The starting design is a 119-residue nanobody modelled against serine protease inhibitor 1 of Anisakis simplex, possibly just one domain of that protein. Every structure and outcome here is a computed prediction, untested by experiment. Residues are numbered sequentially along each chain, not by an antibody scheme.

Target: MMFTPLIVLTLLVLATAEHQCGPNEQWSDCPGCELQCGESDKPCPAMCGDPKCYCSPDQYRRIPDGRCIRKIQCPQH

Starting nanobody: QVQLQESGGGLVQSGGSLRLSCAASRNISSLLSMGWYRQAPGNQRELVASISSSGNTDYVDSVKGRFTISRDIAENTVYLQMNSLNPEDTAVYYCKGMFRDGGFWAAYWGKGTQVTVSS

The predicted pose of the binder on its target:
């Protein structure tokens, strides 16, 4: 009885998570470039790369430890 | 080739309000993002507000609740409503947008507009 509800809940979660990405990332079949903090002026290729968990430079930046953070959280110098 | 032009800066007393405008020479519905930056003397330019291609907004903590970024796609214009201004908001304010330019997304900046908040 107790295992059946847990198994059903677990299966539903797994079935809805085909591409699990880290925080602020979203799966993209057509990712563009990513930017790091301080790269506000760098040109960014407009062509699709290989599918991946994408850290869109629209609102986010990729930092050296691999996390995708909101660009307003970038350190100011 | 995109031109961004800011307007609406000026001198205002503490507690006052200003509305900045950033007019774009290209359709802003096709941009990657737009944002407002500011630079006070002796400091680096800092992002204060941004609006995503889908219309989602974000703010630094120091302006949250006082500043509102918005856009009017029909007028190709992005706005920054600045309320409850204090002298620490004194800076040159710049708009920035990333627009498709050939095979690249390229950043374009306005020339800036001065905001001065007197005590």
């Amino acid at each position: 009885m107790m295992f059946t509800p847990l198994i059903v809940l677990t299966l539903l979660v797994l079935a809805t998570a085909e591409h699990q990405c880290g925080p602020n990332e979203q799966w993209s079949d057509c990712p563009g470039c990513e930017l790091q903090c301080g790269e506000s002026d760098k040109p960014c290729p407009a062509m699709c790369g290989d599918p991946k968990c994408y850290c869109s430079p629209d609102q986010y930046r990729r930092i050296p430890d691999g996390r995708c953070i909101r660009k307003i959280q970038c350190p100011q110098h | 080739q995109v031109q961004l032009q800011e307007s609406g800066g000026g001198l205002v007393q503490s507690g006052g309000s200003l509305r900045l405008s950033c007019a774009a020479s290209r359709n802003i519905s096709s941009l990657l993002s737009m944002g407002w930056y500011r630079q006070a003397p002796g400091n680096q330019r800092e992002l204060v507000a941004s609006i995503s291609s889908s219309g989602n907004t974000d703010y630094v903590d120091s302006v949250k609740g006082r500043f509102t970024i918005s856009r009017d796609i029909a007028e190709n214009t992005v706005y920054l409503q600045m309320n409850s201004l204090n002298p620490e908001d004194t800076a040159v304010y710049y708009c920035k947008g990333m627009f498709r330019d050939g095979g690249f997304w390229a950043a374009y900046w306005g020339k800036g507009t001065q905001v001065t908040v007197s005590s």

The binder's CDR3 lies along the target's S40 to A46 loop. CDR1 and CDR2 meet target P57 to Q59, while CDR2 and the framework reach target R70 to I72. Both chains have a D58. Each variant mutates the binder and is compared with the incumbent, the best design so far.

## Positions 33, 52 and 103

What happens with S to D at position 33, S to R at 52 and G to F at 103? The serines rest against target D58 and Q59 respectively, and the glycine makes a backbone hydrogen bond with target A46.

The calculation strongly disfavors this variant, and no reliable pose emerges. Charge repulsion at 33 or crowding at the other sites could be responsible.

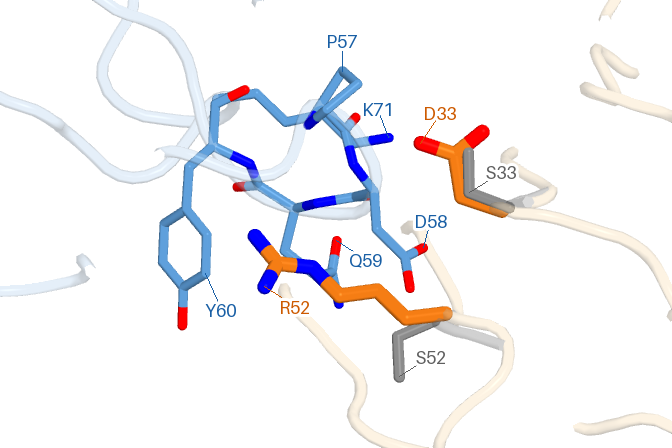
S52R and S33D overlaid on the earlier pose near target D58 and Q59, with old side chains gray, new ones orange and target residues blue. In every panel, a dashed line is a polar contact in that particular model; the discussion ignores those that don't recur across predictions.

## Positions 98, 103 and 105

How does CDR3 respond to M to K at position 98, G to Y at 103 and W to D at 105? M98 touches target L35, while G103 and W105 pair with the backbone of target A46 and C44.

The result is far inferior by the score, with no dependable placement. The backbone pairing may be disturbed, though no single mutation can be blamed.

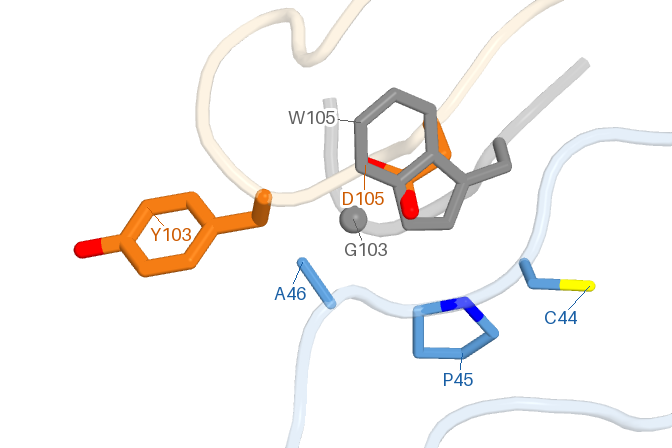
W105D and G103Y beside target C44, P45 and A46.

## Position 58

What does D to Y at position 58 do? This CDR2 aspartate forms a salt bridge with target R70 and leans on target I72.

It is heavily disfavored by the calculation, which cannot settle on a pose. Tyrosine is bulkier and uncharged, so losing the salt bridge is a likely cause.

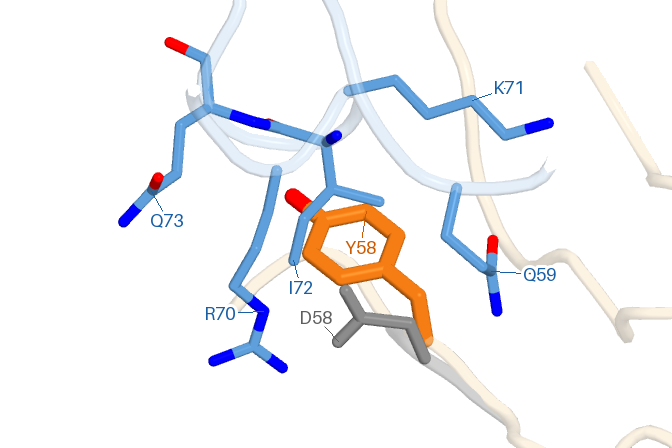
D58Y overlaid on the earlier pose near target R70 and I72.

## Position 53

What about S to T at position 53? This CDR2 serine has two hydrogen bonds to target D58, one involving backbone.

The score is essentially level, and the incumbent stays. Threonine retains a hydroxyl and both bonds, and its extra packing against target D58 brings no evident benefit.

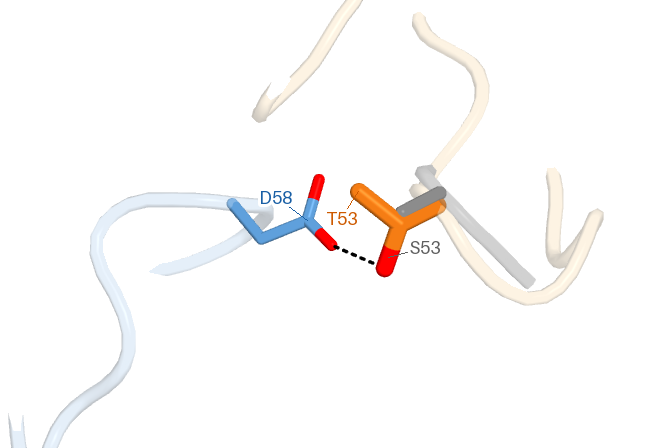
S53T beside target D58.

## Position 32

What follows from L to P at position 32? The leucine, in CDR1, lies against target P57 and D58.

By the score the variant is far inferior, and its placement is uncertain. Proline has less reach and constrains the backbone, either of which could spoil this contact.

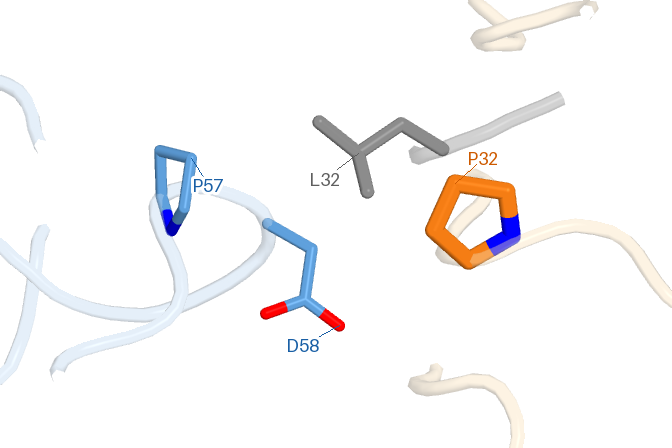
L32P beside target P57 and D58.

## Positions 33, 53 and 58

How do S to R at position 33, S to T at 53 and D to H at 58 fare together? Both serines contact target D58, and the binder's aspartate pairs with target R70.

The calculation disfavors them by a wide margin and finds no convincing pose. Since T53 alone is neutral, suspicion falls on the bulky R33 or the lost acid at 58.

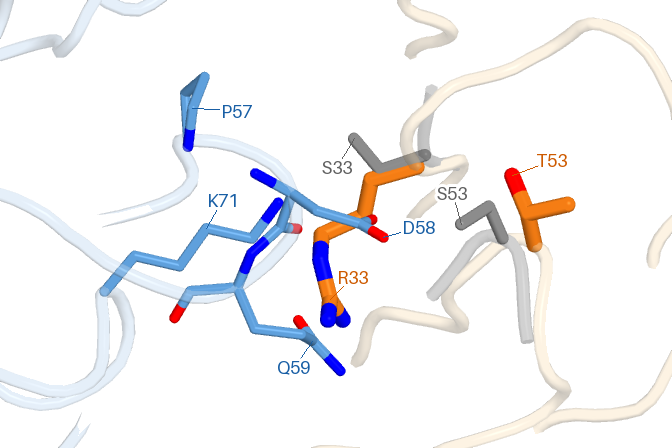
S33R and S53T overlaid on the earlier pose near target D58 and Q59.

## Position 32 again

What is the effect of L to A at position 32, where leucine touches target P57 and D58?

This variant is far inferior by the score and lacks a trustworthy pose. Alanine is easier on the backbone than proline, so their shared result suggests that the site needs a longer side chain.

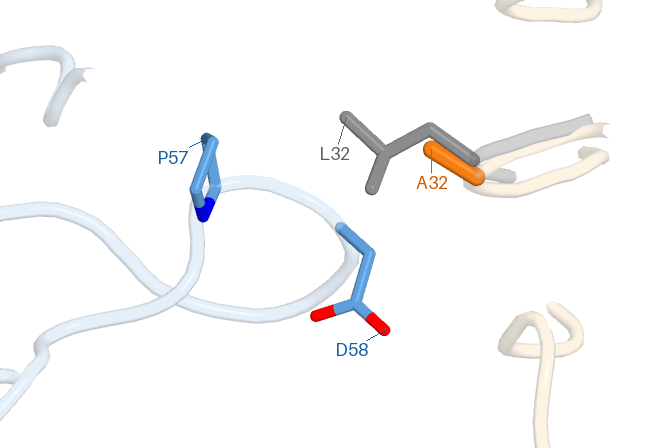
L32A beside target P57 and D58.

## Position 33

How does S to G at position 33 compare? The CDR1 serine nestles against target D58.

It is disfavored by the calculation, and the pose becomes uncertain. Glycine removes the side chain and adds flexibility, which may loosen a close fit.

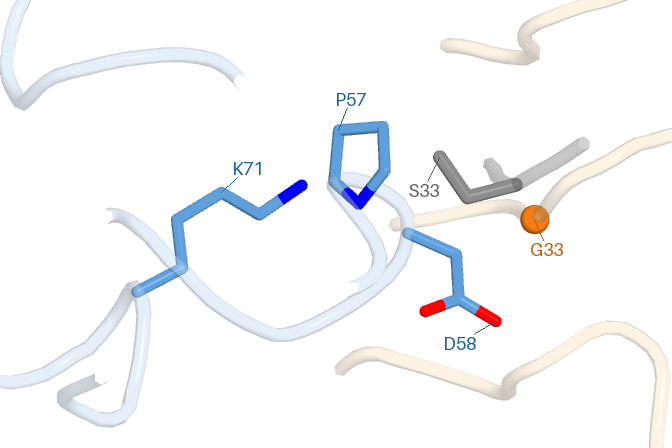
S33G near target P57, D58 and K71.

## Position 104

What comes of F to N at position 104? This CDR3 ring covers target P43, C44 and P45.

The variant is inferior by the score, with no firm placement. Prolines make good partners for aromatic rings, and a small polar amide probably covers them poorly.

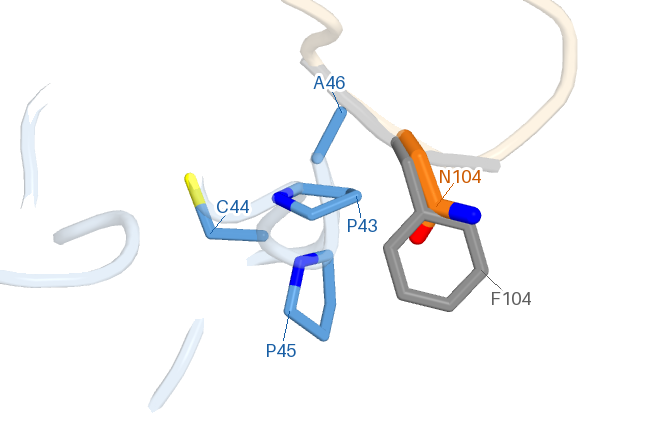
F104N beside target P43, C44 and P45.

## Positions 32 and 104

What if L to R at position 32 accompanies F to W at 104? The leucine meets target P57 and D58, and the phenylalanine meets target P43 to P45.

The pair is favored by the calculation and becomes the incumbent. R32 keeps the packing while adding a salt bridge to target D58 and a hydrogen bond to target Y54. W104 covers the same three residues with a larger ring. Elsewhere, binder K96 gains a salt bridge to target D41, and binder S53 loses its backbone bond to target D58. Either mutation could account for the improvement.

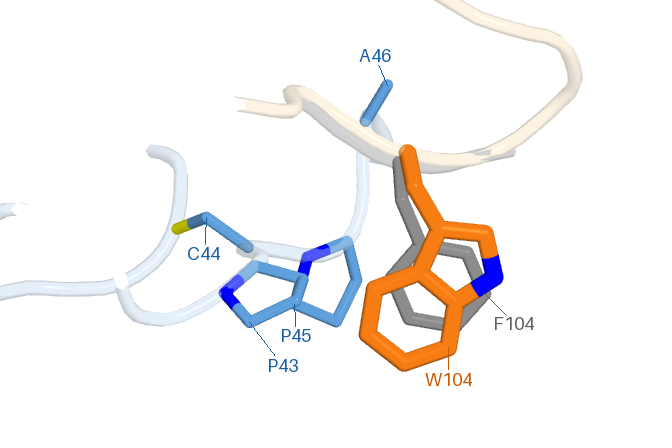
F104W beside target P43, C44 and P45.

## Positions 53, 57 and 59

How does CDR2 take S to N at position 53, T to I at 57 and Y to K at 59? S53 hydrogen-bonds to target D58, T57 grazes target Q59, and Y59 brushes target R70 and I72.

The calculation strongly disfavors the set, offering no reliable pose. A lysine near target R70 might be repelled, but the three effects cannot be separated.

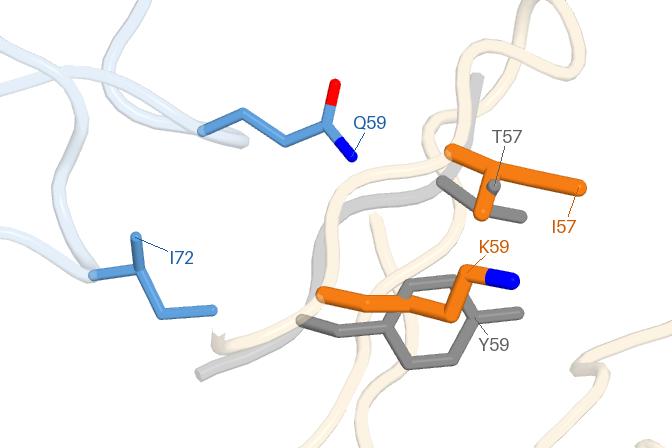
Y59K and T57I near target Q59 and I72.

## Position 98

What does M to R at position 98 change? In the incumbent, this methionine only skims target S40 and K42.

The variant is superior by the score, and R98 is carried forward. Arginine hydrogen-bonds to the backbone of both residues, probably because its long side chain brings donors to carbonyls that methionine cannot satisfy. Binder Y37 also gains contact with target H77, and binder A107 with target D41, while binder R32 leaves target P57.

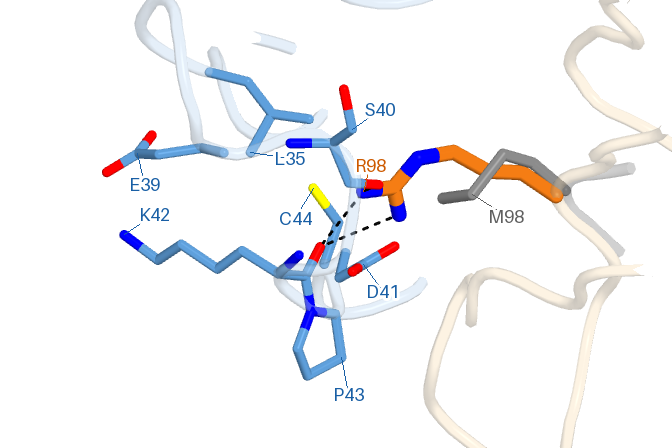
M98R beside target S40, D41 and K42.

## Positions 29, 105 and 107

What results from S to G at position 29, W to Y at 105 and A to S at 107? S29 has no lasting target contact, W105 pairs with target C44 and touches A46, and A107 rests on target D41.

The calculation shows no real preference, so the incumbent remains. Y105 preserves the tryptophan's contacts, and G29 has no steady partner. S107 trades its packing for a hydrogen bond to the backbone of target S40, while binder K96 stops packing there.

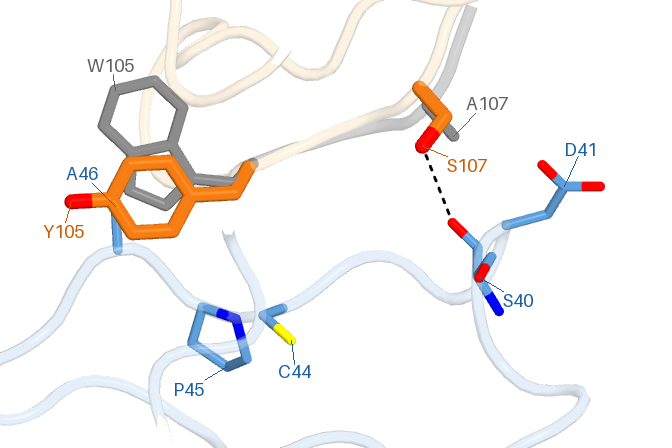
W105Y and A107S near target S40, D41, C44 and A46.

## Positions 28, 105 and 107

And with I to L at position 28, W to Y at 105 and A to S at 107? I28 makes no steady target contact, while W105 again meets target C44 and A46, and A107 target D41.

This combination is favored by the calculation, and all three mutations enter the incumbent. Y105 and S107 behave as before. Binder Y59 gains a backbone hydrogen bond to target R70, and binder S53 loses its remaining bond to target D58. Neither position 28 nor 29 holds the target, so direct contacts do not explain why the two variants differ.

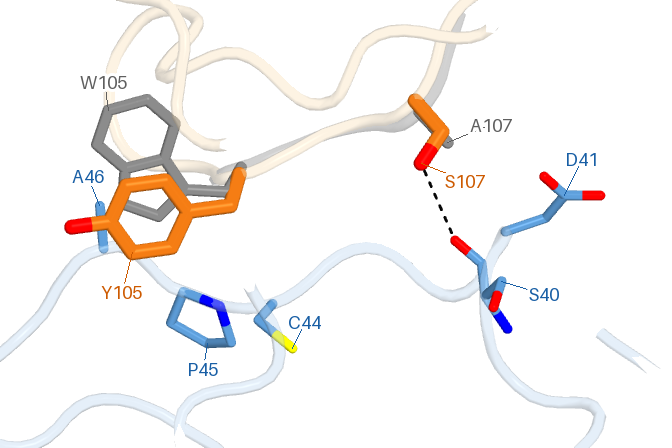
W105Y and A107S near target S40, D41, C44 and A46.

## Positions 56 and 58

Where do N to S at position 56 and D to W at 58 lead? N56 has a backbone hydrogen bond with target Q59, and binder D58 pairs with target R70.

The variant is far inferior by the score, without a credible pose. Losing the acid again seems a likely cause, although S56 may contribute.

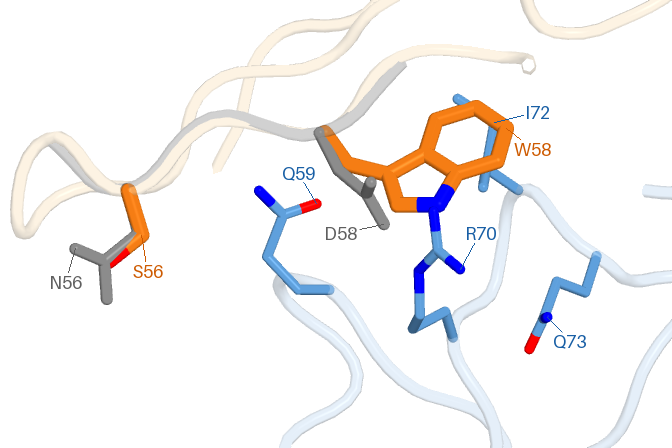
D58W and N56S overlaid on the earlier pose near target Q59 and R70.

## Position 52

How does S to Y at position 52 play out? The serine sits against target Q59.

The calculation heavily disfavors it. Tyrosine touches both target D58 and Q59, but binder S50 loses its hydrogen bonds to target Q59 and K71. The large ring may force the site to rearrange.

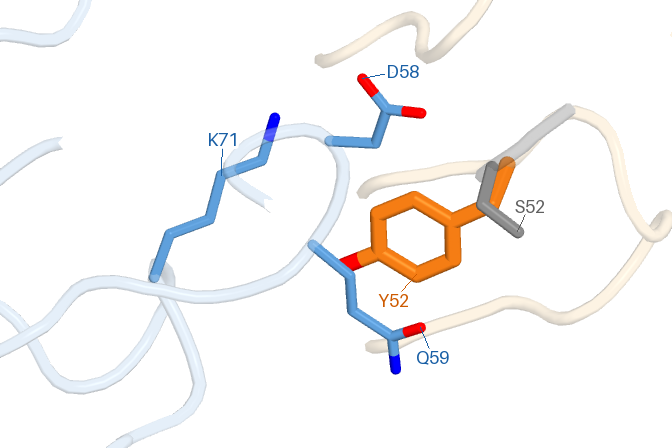
S52Y beside target D58, Q59 and K71.

## Positions 52 and 57

What about S to T at position 52 with T to S at 57? S52 packs against target Q59, which T57 only brushes.

By the score it is roughly a tie, and the incumbent is kept. T52 touches target D58 and Q59, S57 loses contact, and binder R98 gains a salt bridge to target D58. The same S50 bonds disappear as with tyrosine, so their loss alone is unlikely to explain that result; size may matter more.

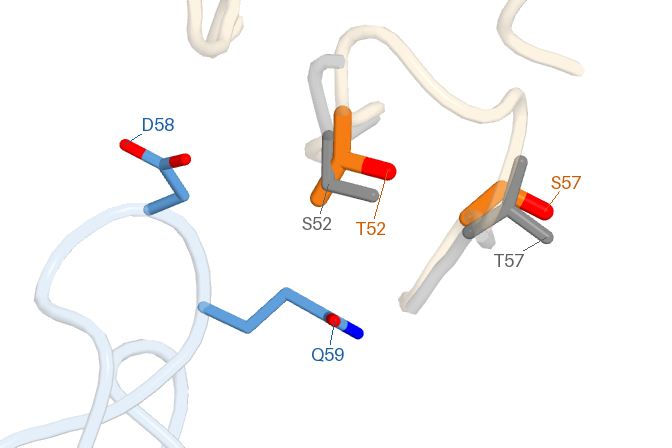
S52T and T57S near target D58 and Q59.

## Positions 58, 105 and 107

What is the outcome of D to Y at position 58, Y to R at 105 and S to L at 107? The aspartate pairs with target R70, the tyrosine meets target C44 and A46, and the serine bonds to the target's S40 backbone.

The variant is strongly disfavored by the calculation and has no dependable pose. Y58 alone was very costly earlier and may suffice here, leaving the other two mutations hard to judge.

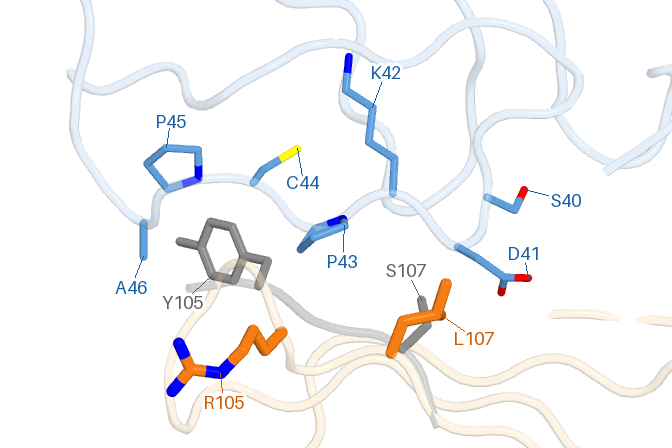
Y105R and S107L overlaid on the earlier pose near target S40, C44 and A46.

## What the target wants

The best design carries L28, R32, R98, W104, Y105 and S107. It is far superior to the start by the score, with a confidently modelled interface.

Final sequence: QVQLQESGGGLVQSGGSLRLSCAASRNLSSLRSMGWYRQAPGNQRELVASISSSGNTDYVDSVKGRFTISRDIAENTVYLQMNSLNPEDTAVYYCKGRFRDGGWYASYWGKGTQVTVSS

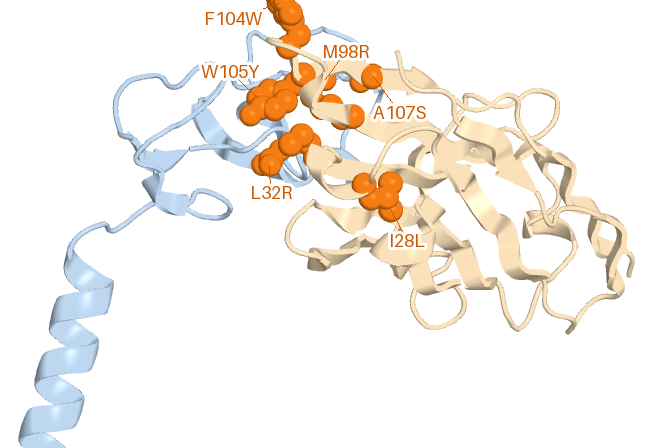
The final complex, with the target pale blue, the binder pale orange and side chains that differ from the start as orange spheres.

Along the target's S40 to A46 loop, the predictions favor a binder with an aromatic ring at 104 over the prolines, and with G103 and an aromatic 105 pairing with the backbone. Binder K96 and W109 engage target D41, while R98 and S107 supply hydrogen bonds to the loop's backbone.

Around target D58 and Q59, they favor a long side chain at binder position 32, arginine in the best design, with serine at 33 and small hydroxyl residues at 50 and 52. Binder N56 adds a backbone bond. Target R70 appears to want the aspartate at binder position 58, and target I72 takes nonpolar packing from binder L47 and V60.

The predictions argue against shortening position 32, glycine at 33, a bulky ring at 52, a small polar residue at 104 and removing the acid at 58. Whether any of these designs actually binds remains unknown.